Scientist: The target is an amidohydrolase from Brachybacterium, possibly just one domain of it: MTADRARKKRVRARMARTGESYTAALRHLRSAEGDDVPTTDTTPAPSLRLAVAQTTLRTDPADAAAIRAGAREVLALMREARARGADLLQLPEATLCFPDKRLLSRSREEITDADWSRLAWDELDRAVAAIRSGARELSLRTVLGVQTRAAEAPRPRSSLLVIGPDGAIEAQYDERRLSRTKEAHLYERGHAQVTIDVGGIRLGLASGLEVLFGDVFLGYEDAGADAVLVSCQAPADADASYGLVISALAMARQHGLSIGWSASTASAAHAPSGVIGPDGRWAATCPEQERPAVVVHEIGARPEGGPRAWRRAMVAAD

The starting design is a 64-residue minibinder: MEEARKRYKFLKKLFFYLFFDEYDDDELEEFKDLPEEDKEKIAKEYMDLDYYLFNGGKYFFFFF

Predicted starting complex, target first:
Amino acid sequence: MTADRARKKRVRARMARTGESYTAALRHLRSAEGDDVPTTDTTPAPSLRLAVAQTTLRTDPADAAAIRAGAREVLALMREARARGADLLQLPEATLCFPDKRLLSRSREEITDADWSRLAWDELDRAVAAIRSGARELSLRTVLGVQTRAAEAPRPRSSLLVIGPDGAIEAQYDERRLSRTKEAHLYERGHAQVTIDVGGIRLGLASGLEVLFGDVFLGYEDAGADAVLVSCQAPADADASYGLVISALAMARQHGLSIGWSASTASAAHAPSGVIGPDGRWAATCPEQERPAVVVHEIGARPEGGPRAWRRAMVAAD
Amino acid sequence: MEEARKRYKFLKKLFFYLFFDEYDDDELEEFKDLPEEDKEKIAKEYMDLDYYLFNGGKYFFFFF
Repeated sequence: MTADRARKKRVRARMARTGESYTAALRHLRSAEGDDVPTTDTTPAPSLRLAVAQTTLRTDPADAAAIRAGAREVLALMREARARGADLLQLPEATLCFPDKRLLSRSREEITDADWSRLAWDELDRAVAAIRSGARELSLRTVLGVQTRAAEAPRPRSSLLVIGPDGAIEAQYDERRLSRTKEAHLYERGHAQVTIDVGGIRLGLASGLEVLFGDVFLGYEDAGADAVLVSCQAPADADASYGLVISALAMARQHGLSIGWSASTASAAHAPSGVIGPDGRWAATCPEQERPAVVVHEIGARPEGGPRAWRRAMVAAD
Repeated sequence: MEEARKRYKFLKKLFFYLFFDEYDDDELEEFKDLPEEDKEKIAKEYMDLDYYLFNGGKYFFFFF
């Protein structure tokens, strides 16, 4: 077996184990071999210009005009992100409508099982079609938060759609760790983690309150993710937003992951949307003002070695 | 197939004009006062054709 064949076999075995692209698996294997001096390797390290959007919060499920306005806002932010050289735009959880659960309930005094016929589905579907067309026109991969329906399921899922630069749906992530209200009354849970590979950078997808769940981030770290996109709707309340933000910073730091944090303008004063680096610090943020915005930041491969590798070795020894 | 692509390009402009305040081509003006039912038929035709041309064979659908 030639050295080239042996290397390709090891790369493919890693791909099968991790779900990484060939390029990512090769890069990781070369780094893991550690003893190689990179004296002749001039291959640029992979990177991704991530745009993170902060969008207007819209909560009336029956307001078709608001859903249309949301789509126009998203299209404008997509044009801005592309003009700034973004490779991917991340949008918040339930970008076009994050329904007020009381407006889906039979009772205004108490939350009951949701009546999803109250959502303007025709307008939502048209908005998604417009955004898919925009992604194709701009050649801009876009992660959109939206409710999705399955014919056999009584409830929709709270999803992140990965819309490719050709306008095709490349992947769908369904929120797995639902809040009590979501699980009891609103949504069907998802069952699988989802990663996507963009330009040699592996991205995990997470939504809503999943930022509070360490097992989600450990799973993505184990899958070889370099970053996790957390699309959420953070509360306007400062104390509640602080809890979510500090969790995001901790997850980035503990796992060596960049985090895209995309939320609405409602939380911008206390939890502006932006990019958290693998050191657990904000690398870029949208304005703290309650207005639509996008920020663009370059993210790279997950850092090799260091304290994270040491912590993992300590745990494995147990 | 060439006629389908020409239809698609026109429908795209019309869809964005009617629902998202885009384009102002003179040829679109005659449609601005269509009944809502007729606008909905146009949207459905555009969305069906867009799906056929750009999402055929994909495993993921955003509505059911």

How does it sit?

Colleague: All the structures and outcomes here are computed predictions, untested by experiment. The binder's first helix lays F15, F16, F19 and F20 against a helical surface around the target's R126 and A130. Its third helix adds A43, M47 and F54. Salt bridges link binder K12 to target E137, D21 to target R72, E22 to target R79, and D50 to target R132 and R136.

Scientist: What happens with K12E+K58D in the binder?

Colleague: It ranks worse, so the starting design remains the current lead. Glutamate at 12 would face the target's E137 with a like charge, plausibly turning attraction into repulsion. Loop residue K58 has no lasting contact to lose. The variant cannot be placed reliably, so its contacts are unknown.

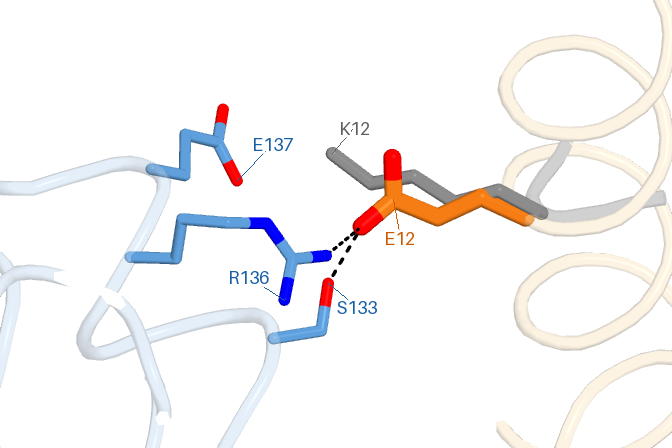
K12E near target S133, R136 and E137, with the old side chain gray, the new one orange and target residues blue. Throughout, dashed lines are the polar contacts of just the one model drawn; the text counts only contacts that most of the models share.

Scientist: And F15Y+F19L?

Colleague: Predicted affinity falls. Both original rings rest against the target's R126, and F15 also meets A130. An added hydroxyl or a smaller side chain may spoil that fit, though the new arrangement is uncertain.

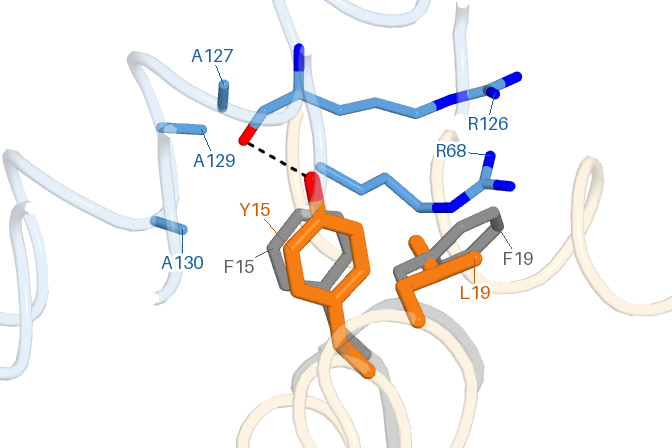
F15Y+F19L near target R68, R126 and A130.

Scientist: How about F20Y+Y51F?

Colleague: The modelled interaction gets stronger, making this the current lead. Y20 keeps the old ring's contacts with target R68, A71, R72 and A130, but gives up R126 and A127. Tyrosine may suit those arginine-rich surroundings. Position 51, in the third helix, makes no consistent contact either way, yet neither swap can take sole credit.

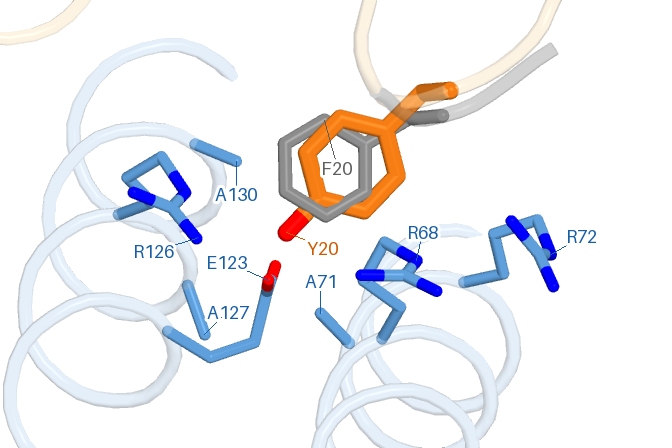
F20Y among target R68, A71, R72, R126 and A130.

Scientist: What does D50Y+F62L do on that background?

Colleague: It is predicted to destabilize the complex greatly, leaving no dependable binding arrangement. Tyrosine lacks the charge that pairs D50 with target R132 and R136. That seems the likelier cause, since F62, in the binder's tail, only grazes the target.

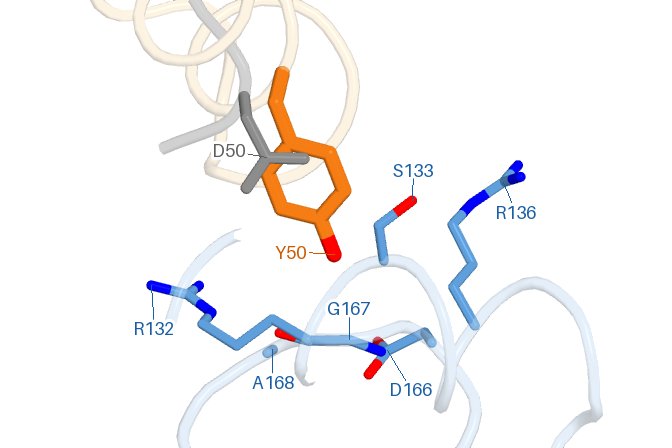
D50Y near target R132 and R136.

Scientist: And F16W+F64L?

Colleague: Predicted affinity is about level, and neither swap is kept. The larger ring at 16 stays on target A130 and trades S133 for L75, perhaps an even exchange. Binder K12 also comes near the target's positively charged R136. Tail position 64 stays disengaged.

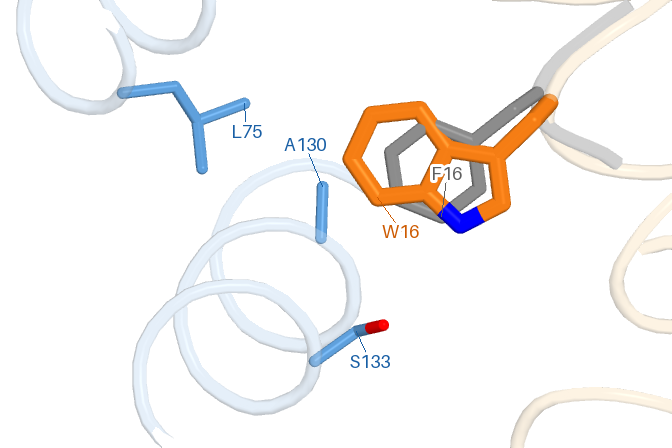
F16W beside target L75, A130 and S133.

Scientist: What about K12Q+M47D?

Colleague: The predicted effect is strongly negative, and the binder's placement becomes unclear. Glutamine cannot keep the salt bridge to target E137. M47 lies against target D125, R126 and A129, where a short aspartate would probably lose nonpolar contact and repel D125. Either swap could be responsible.

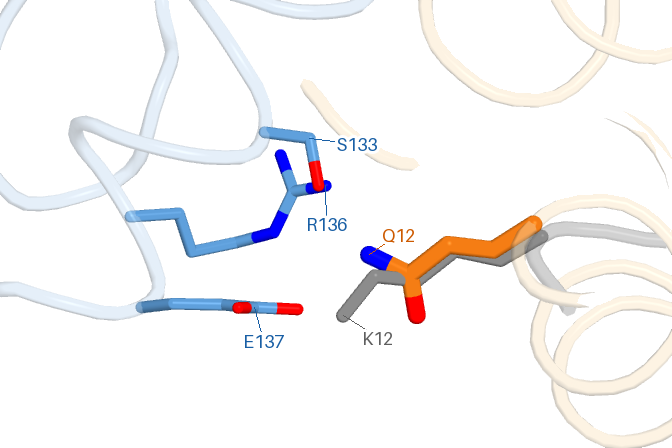
K12Q laid onto the earlier design's pose, near target S133, R136 and E137.

Scientist: How does F19R+D50S fare?

Colleague: It ranks far worse, with no trustworthy docked structure. Arginine puts a positive charge where F19 leans on the target's R126, while serine forfeits the bridges to target R132 and R136. Both designs lacking D50 suffer heavily, which suggests its charge matters, though each carries another swap.

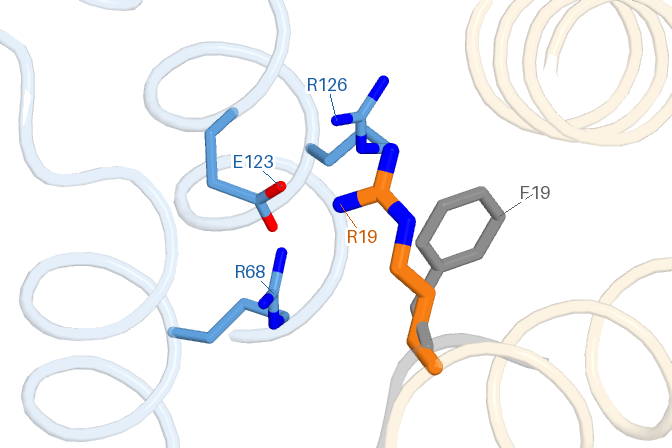
F19R laid onto the earlier design's pose, near target R68, E123 and R126.

Scientist: And F15Y+F64L?

Colleague: The modelled interaction gets weaker. Y15 still touches target R126 and adds a hydrogen bond to its backbone, but loses A130. L64 again finds no partner, so suspicion falls on the tyrosine. A new hydrogen bond need not repay lost nonpolar packing.

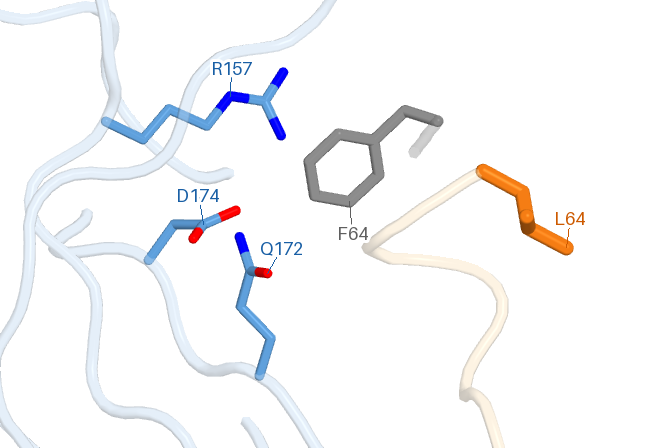
F64L with target R157, Q172 and D174.

Scientist: What comes of F51Y+F60P?

Colleague: Predicted affinity rises, and this becomes the current lead. The restored Y51 now rests against target R132, a contact F51 lacks. Loop position 60 has no persistent contact before or after. Proline might help by restricting the tail, but the two effects cannot be separated.

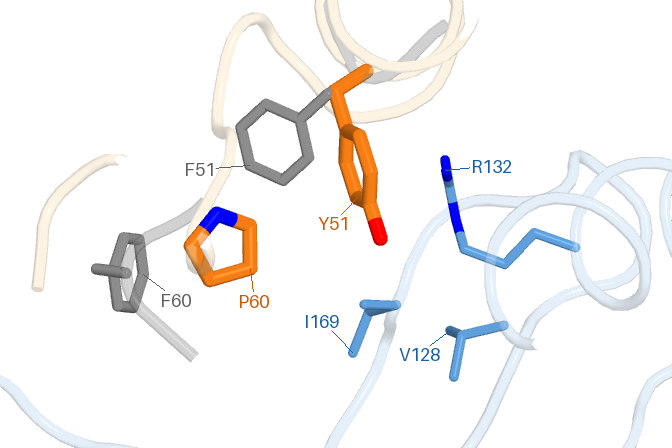
F51Y+F60P with target V128, R132 and I169.

Scientist: And A4I+D48M?

Colleague: That is predicted to stabilize the complex greatly, so both swaps carry forward. Neither position engages the target, before or after. Elsewhere, binder F61 gains contact with target A151, while binder K12 loses its packing against target E137, keeps the salt bridge and nears R136. These shifts don't explain so large a gain. Better packing within the binder is one possibility.

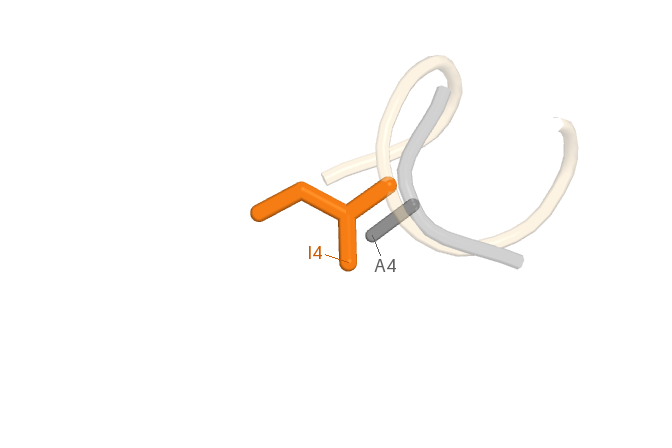
A4I, with no target residue close enough to draw.

Scientist: What about Y20F+F54L?

Colleague: Predicted affinity falls sharply, and no clear binding mode emerges. In the current lead, F54 lies against target R136 and makes a backbone-to-backbone hydrogen bond with A168. Leucine could form that bond too, but may be poorly positioned without the flat ring. Removing the Y20 hydroxyl may also contribute.

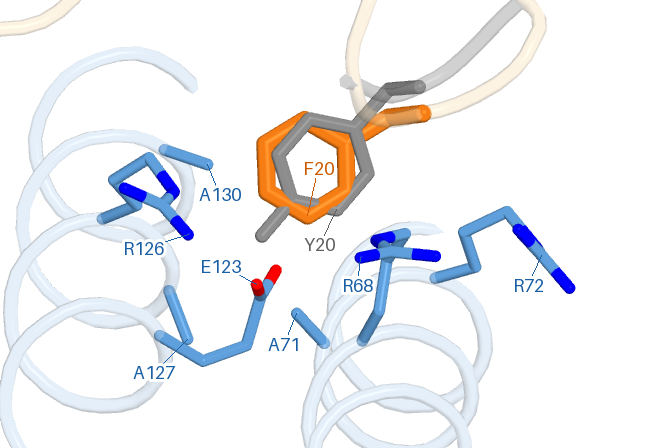
Y20F among target R68, A71, R72 and A130.

Scientist: How does D21N+A43S compare?

Colleague: It ranks about the same, and the current lead stands. N21 only brushes target R72, where D21 forms a salt bridge, and serine preserves alanine's contact with target R126. That loop bridge therefore looks dispensable, unless the serine compensates.

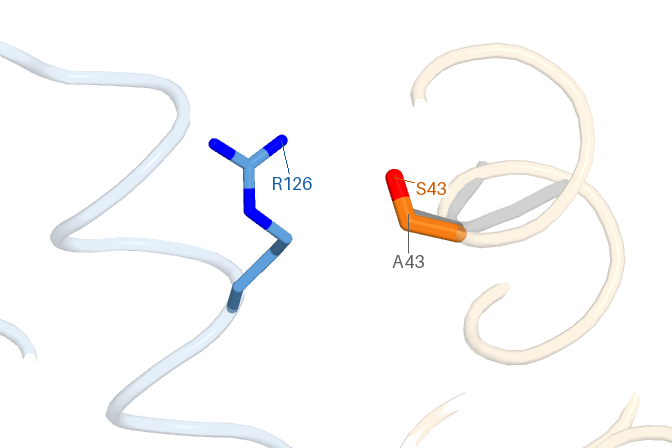
A43S beside target R126.

Scientist: And F54D+F61W?

Colleague: The modelled interaction gets much weaker. D54 lets go of target R136 and A168. Position 61 leaves the target's R149, A150 and A151 for D125, V128, A129, R132 and I169. Binder Y59 and F63 gain contacts, but Y51 loses target R132, and binder N55 loses its hydrogen bond to the target's I169 backbone. The rearranged tail apparently cannot replace what is lost.

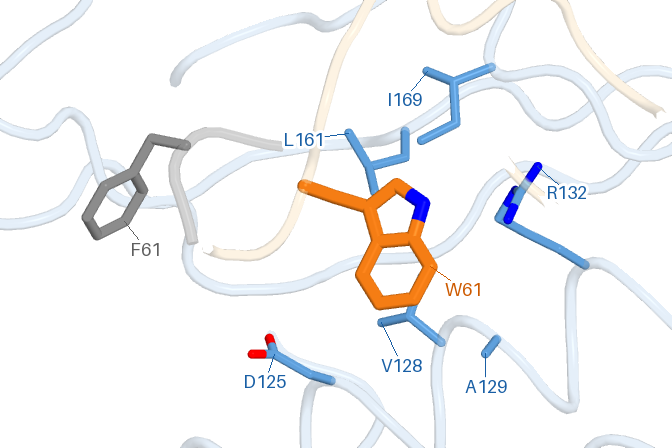
F61W near target D125, V128, R132 and I169, with the old binder laid onto the new pose.

Scientist: What does F16Y+F62L do?

Colleague: Its predicted effect is large and negative. Y16 keeps target A130 and hydrogen-bonds to its backbone, but loses S133. L62 drops the contact F62 now makes with target D125, and binder F61 slips off target A151. The damage could come from helix, tail or both.

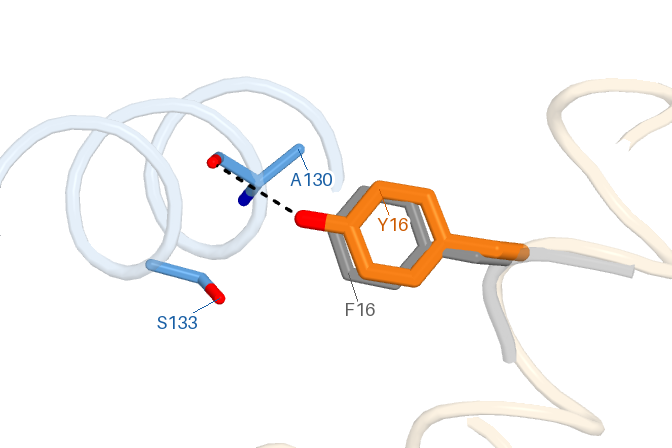
F16Y beside target A130 and S133.

Scientist: Which design is best overall?

Colleague: The one carrying A4I+F20Y+D48M+F60P, which ranks far better than the start and has a confidently predicted interface: MEEIRKRYKFLKKLFFYLFYDEYDDDELEEFKDLPEEDKEKIAKEYMMLDYYLFNGGKYPFFFF

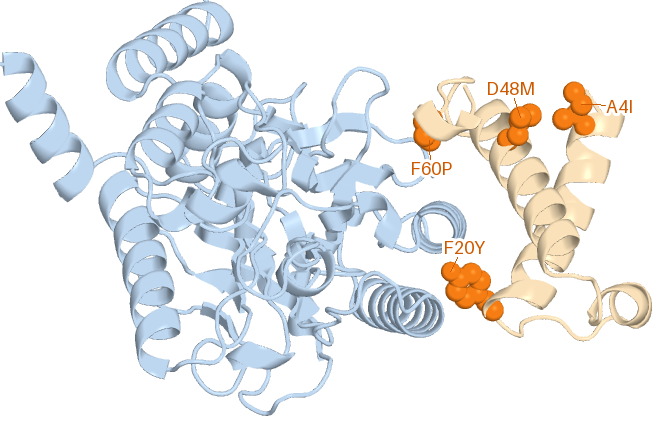
The whole final complex, with the target pale blue, the binder pale orange and side chains that differ from the start as orange spheres.

Scientist: So what does this target want from a binder?

Colleague: The predictions favor aromatic rings against its arginines and alanines: phenylalanine at binder positions 15, 16, 19 and 54, and tyrosine at 20 and 51. They also favor nonpolar M47, acidic D50 facing target R132 and R136, basic K12 facing target E137, and tail phenylalanines at 61 and 62. Away from the interface, I4, M48 and P60 accompany predicted gains. Tryptophan at 16, asparagine at 21 and serine at 43 appear tolerated. Since the swaps come in pairs, individual preferences are inferences, but the predictions argue against tyrosine at 15 or 16, acids at 12, 47 or 54, arginine at 19, leucine at 19, 54 or 62, and losing the charge at 50.